The target is a phytocyanin domain-containing protein from malvids.

Target sequence: MRFTGSTRLVIMMVASLWGMSIANKDWGSGYNHTNWGWGWGWGPYHPPNQTQGPNKINVGGSENWHFGFNYTEWAFQNGPFYFNDTLVFKYDPPSNNTFPHSVYLLPNLWSFLTCDLRRAKMIASPTQGGGDGFHFVLNRWRPYYFACGERNGFHCKVGRMRFVVVPLFRWNH

Starting binder: DEEEERRLIEAMVPVLRLFLRRFRESGYPYGYFHFFDNGDTVLSLELRREGGRIVARVRARSAEIRAAAERVLRE

Every structure here is computed, and every change in binding is a prediction rather than a measurement.

H34R+R59E left predicted binding about the same. The starting binder, which served as the first baseline, had no reliable docked position. In the mutant, R34 on the binder's first strand paired backbones with target G39 and lay against target W141 and F169, while E59 on the third strand made no lasting contact. This brought no clear advantage, and neither mutation was kept.

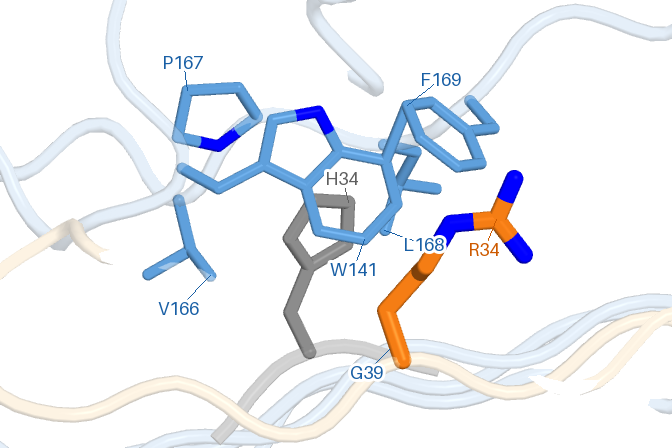
H34R near target G39, W141 and F169, with the old side chain in gray, the new one in orange and target residues in blue. Here and below, any dashes link polar atoms that lie close in one sampled model; the text follows the consensus of the predictions, so the two can differ.

V15T+F35I gave a predicted loss. It put a polar group on the binder's first helix and removed an aromatic ring from its first strand. Neither version docked convincingly, so no contact could account for the difference.

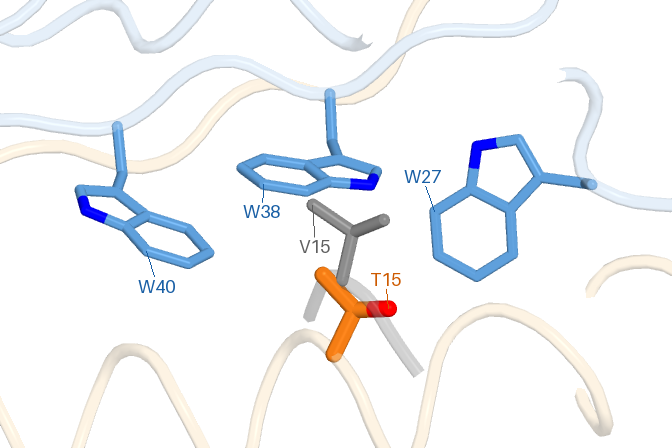
V15T with target W27, W38 and W40.

With R22I, the modelled interface deteriorated. A long, charged side chain on the first helix became a branched hydrophobic one, but the binder's placement stayed uncertain and the cause was unclear.

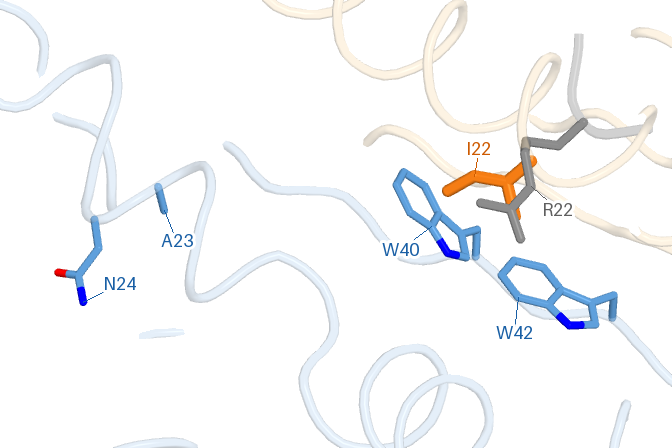
R22I with target A23, N24, W40 and W42.

R22F+F35Y was predicted to bind more weakly. An aromatic ring at binder position 22 and an added hydroxyl at 35 again produced no dependable complex to interpret.

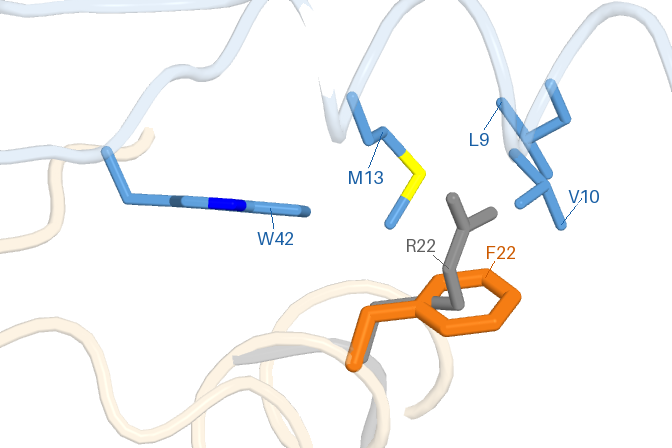
R22F with target L9, V10, M13 and W42, the old binder laid onto the new pose.

Y30E+F36L reduced predicted binding. Both mutations removed rings from the binder's first strand, and the docking remained unresolved. The starting sequence was still the baseline.

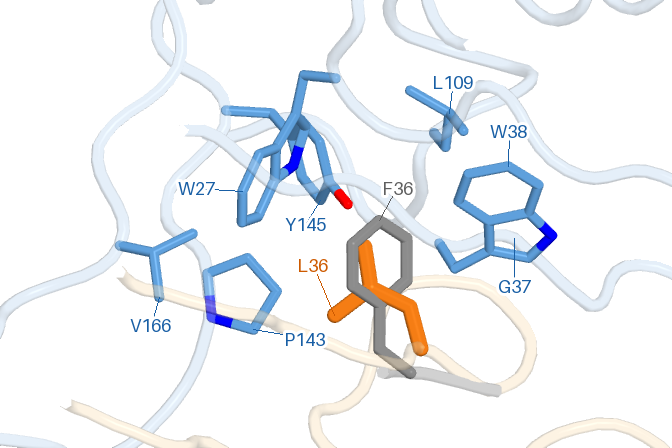
F36L with target residues including L109, P143, Y145 and V166.

F19M brought a large predicted gain and became the baseline. The binder now had a well-defined position, with M19 on its first helix resting against target W40 and W42. Methionine is hydrophobic but more flexible than phenylalanine, and it may have fitted these bulky tryptophans where a rigid ring could not.

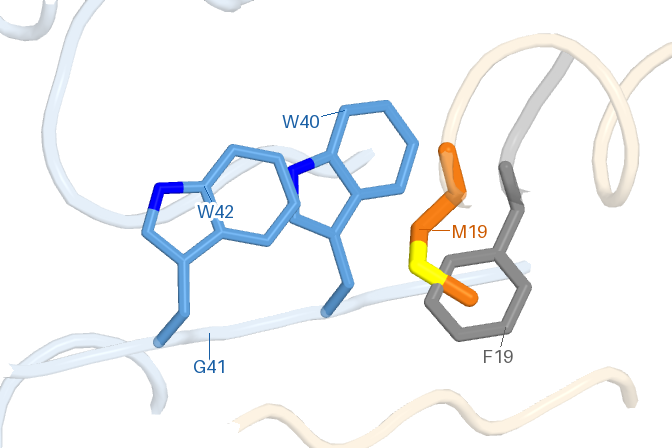
F19M with target W40, G41 and W42.

For V15I+R59A, the result was a predicted loss. Binder position 15 still touched target W38, and position 59 still touched target W141 and F169. The visible changes lay elsewhere: binder F36 reached target V166, but binder Y32 lost its hydrogen bond to the backbone of target F76 and its contact with G79 and P80. Loosening that tyrosine may have been the cost, though either mutation could have caused it.

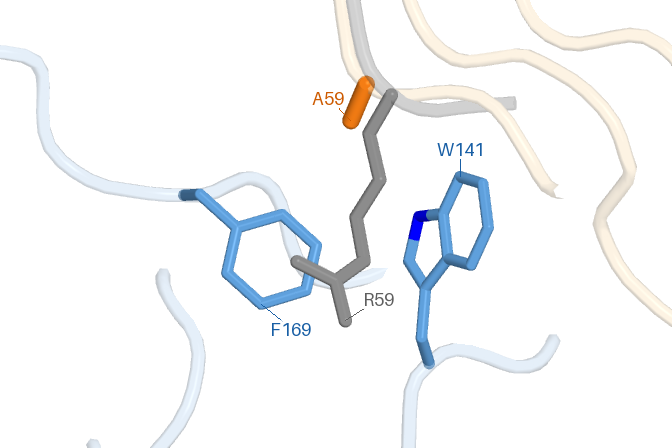
R59A with target W141 and F169.

R22K+F35Y sharply reduced predicted binding, and the complex was no longer well defined. In the baseline, binder R22 lay on target W42, and binder F35 on target W36 and W38. Lysine lacks the flat guanidinium group that lets arginine stack on a ring, and tyrosine brings a hydroxyl into a hydrophobic contact. Either might have been responsible.

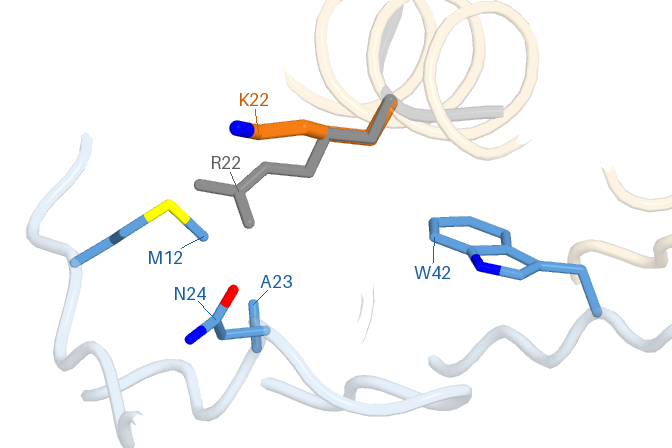
R22K with target M12, A23, N24 and W42, the mutant laid onto the earlier design's pose.

Y28N+E46L produced a large predicted loss. Y28, in a binder loop, had hydrogen-bonded to target D26 and touched W42, G43 and P44, whereas N28 kept only W42. E46, on the binder's second strand, had hydrogen-bonded to target Y82 and W171. Leucine could sit against target L168, F169 and W171 but could not form those bonds. The binder also shifted, and its Y32 lost the bond to target F76. With polar contacts gone at both mutated sites, the blame could not be assigned.

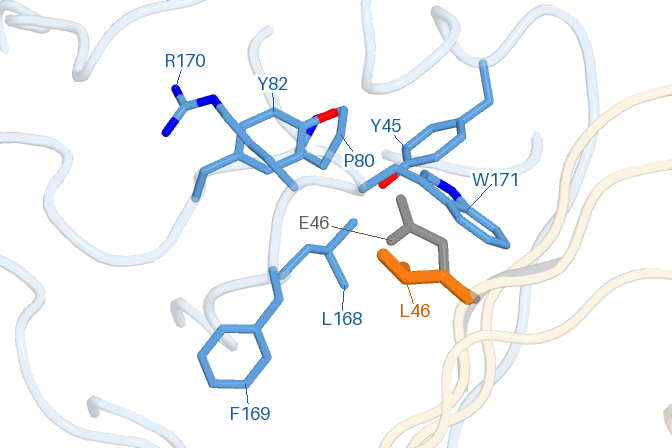
E46L with target residues including Y82, L168, F169 and W171.

The modelled interface deteriorated with V42W. Binder V42, on the second strand, only grazed target W141, and the much larger tryptophan did no more. Meanwhile binder Y30 lost contact with target P47, and binder N38 lost its backbone bond to target N35. The added bulk may have disturbed the fit while gaining nothing.

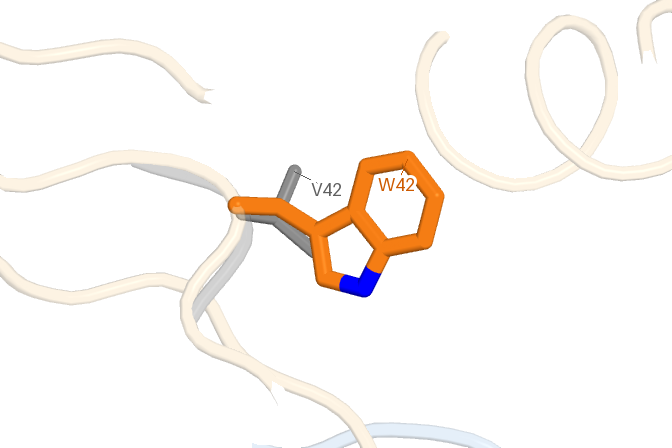
V42W, with no target residue close enough to be drawn.

F33E+E46A was predicted to bind far more weakly, and the binder lost its settled position. Its F33 had lain against target W38 and W40, a hydrophobic surface that would be expected to suit a carboxylate poorly. Alanine also removed the side-chain hydrogen bonds at binder position 46, so there were two plausible causes.

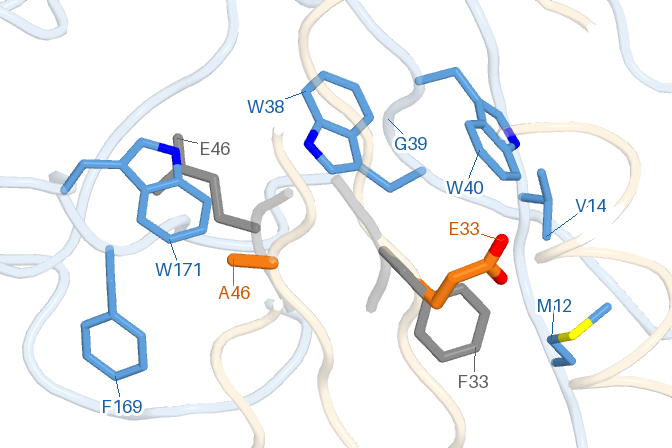
E46A and F33E with target residues including W38, W40, F169 and W171.

F23L+E46K also caused a large predicted loss, with no trustworthy docking. The ring of binder F23, on the first helix, had rested on target W42. At binder position 46, a long positive side chain replaced one that could accept hydrogen bonds from target Y82 and W171. Both swaps may have contributed.

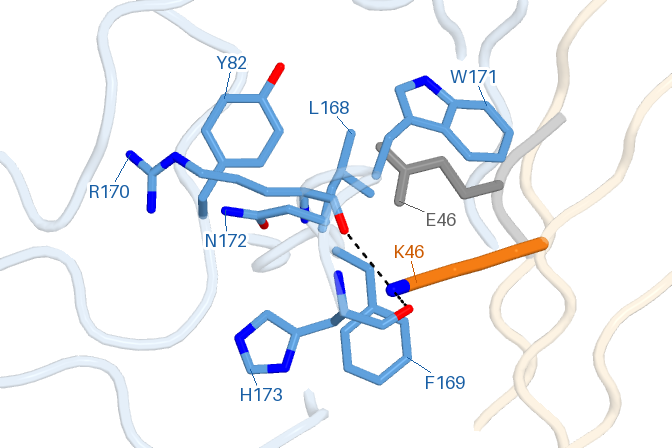
E46K with target residues including Y82, R170 and W171.

With V42I+E46I, predicted binding was reduced. Binder position 42 remained marginal, while I46 touched target W171 but gave up the hydrogen bonds and the contact with L168. Small gains at binder H34 and F36 came alongside losses at Y30 and Y32. The pattern suggested that hydrophobic contact at position 46 was a poor substitute for a polar one.

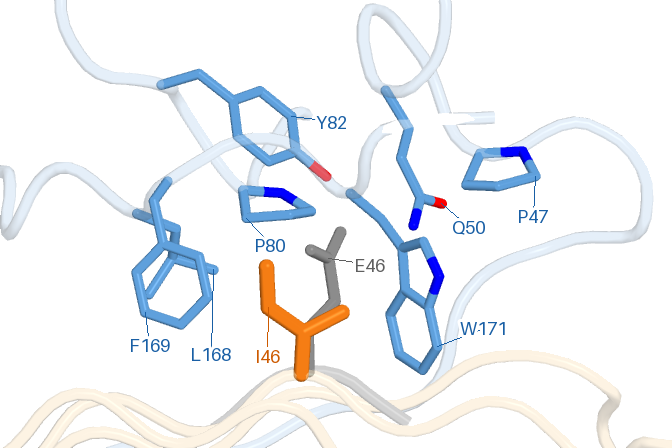
E46I with target residues including Y82, L168 and W171.

E46A+R57A made the modelled interface deteriorate severely, leaving the binder's position in doubt. R57, on its third strand, had hydrogen-bonded to the backbone of target F169 and R170 and lain against W171. Trimming both side chains probably removed much of the hold on the target's C-terminal stretch. The F19M design remained the baseline.

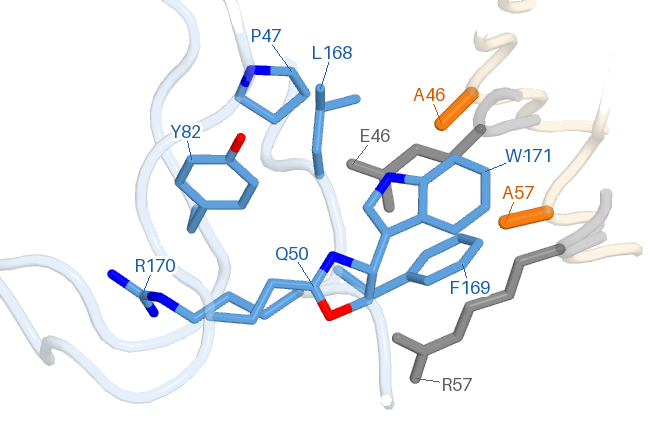
E46A and R57A with target residues including Y82, F169, R170 and W171.

H34F+N38D improved predicted binding, and both mutations were carried forward. Binder F34 kept the backbone pairing with target G39. It gave up histidine's bond to the backbone of target V166 and its contact with L168, but now nestled against W38, G39 and F76 as well as V166, a largely nonpolar setting that suits phenylalanine. In the following binder loop, D38 kept its backbone's bonds to target N35 and Y145 and added a bond to the backbone of L109, as a carboxylate can with an amide NH. Binder T41 also gained a bond to the backbone of target R142, while S44 traded W141 for L168. Either mutation could have supplied the gain.

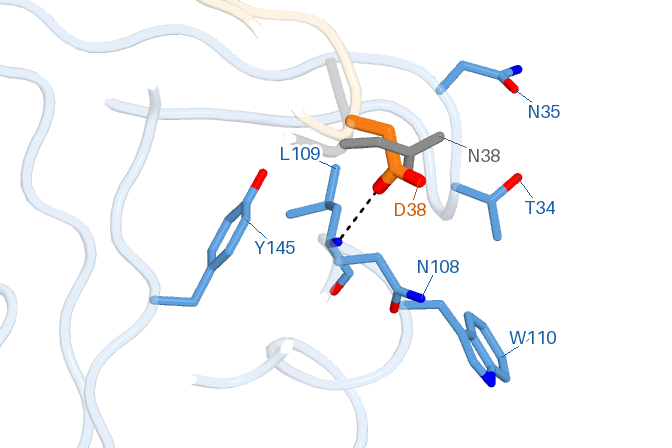
N38D with target residues including N35, N108, L109 and Y145.

S44T+E46N gave a predicted gain and became the next baseline. Binder S44 had touched only target L168. Threonine, which suits a strand and offers a methyl beside its hydroxyl, kept that contact and both touched and hydrogen-bonded to target W141. Binder N46 lost glutamate's contacts with target Y82 and L168, but stayed against W171 and bonded to the backbone of F169. Position 46 therefore did not need a negative charge, and a short hydrogen-bonding group seemed to serve, although T44 may have provided the improvement.

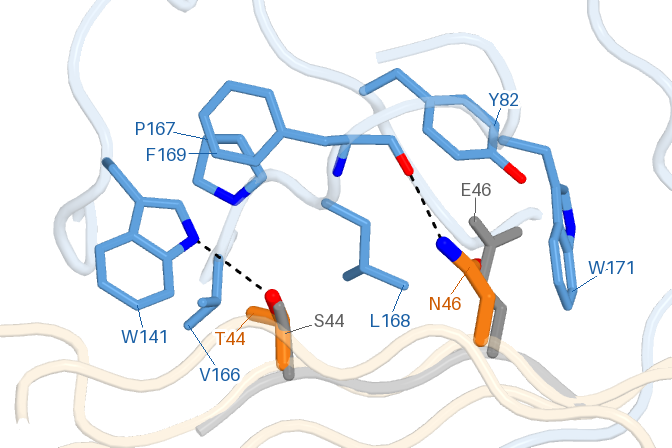
E46N and S44T with target residues including Y82, W141, L168, F169 and W171.

Y28N on its own left predicted binding essentially unchanged and was not kept. Binder N28 lost the hydrogen bond to target D26 but still touched W42, so that bond appeared dispensable. This pointed to E46L as the likelier cause of the earlier Y28N+E46L loss, though the baseline had changed in between.

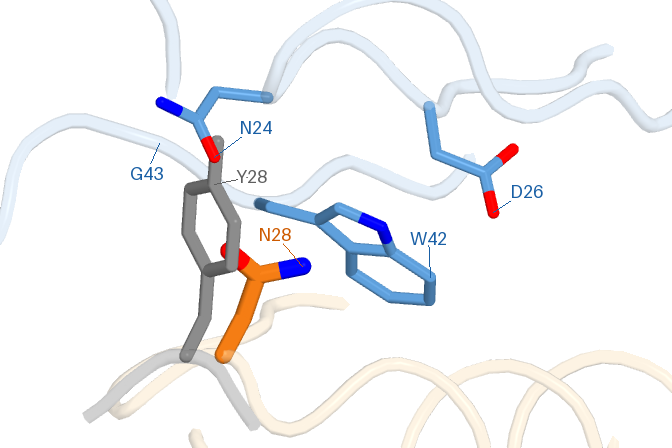
Y28N with target N24, D26, W42 and G43.

L18E+R59H was predicted to bind more tightly and was adopted. Binder position 18, on the first helix, had no persistent target contact before or after. H59 lay against target W141 and F169 as arginine had, and its ring may suit those aromatic neighbors. Elsewhere, binder N46 and R48 gained hydrogen bonds to target Y82 and Q50, respectively, while T44 lost its bond to W141. The contacts at the mutated sites did not themselves explain the gain.

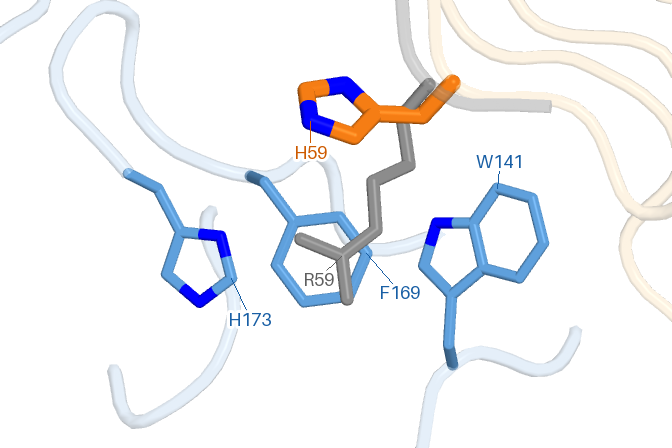
R59H with target W141, F169 and H173.

That mutant was the best design overall, carrying L18E+F19M+H34F+N38D+S44T+E46N+R59H. It had a confidently modelled interface and a large predicted gain over the start.

Final binder: DEEEERRLIEAMVPVLREMLRRFRESGYPYGYFFFFDDGDTVLTLNLRREGGRIVARVHARSAEIRAAAERVLRE

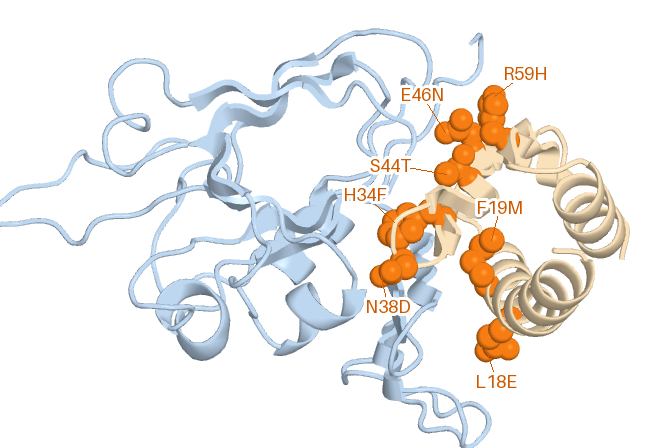
The final complex, with the target in pale blue, the binder in pale orange and side chains that differ from the start as orange spheres.

For this target, the predictions favor covering W36, W38, W40 and W42 with largely hydrophobic side chains. Methionine at binder position 19 had the clearest support, as the only gain isolated by a single mutation, with V15, R22, F23, F33 and F35 covering the same tryptophans. The binder's first strand paired with target G37, G39 and G41 through F36, F34 and Y32, whose rings reached the surface around target F76, P80 and V166. Aspartate suited the loop at binder position 38.

Toward the target's C-terminus, the predictions favor binder T44 and H59 beside target W141, a short polar residue such as asparagine at binder position 46, and R57 lying on target W171 while bonding to the nearby backbone. They argue against tryptophan at binder position 42. Less firmly, since these mutations came in pairs, they also argue against nonpolar residues or lysine at 46, a negative charge at 33, tyrosine at 35, and shortening 23 or 57.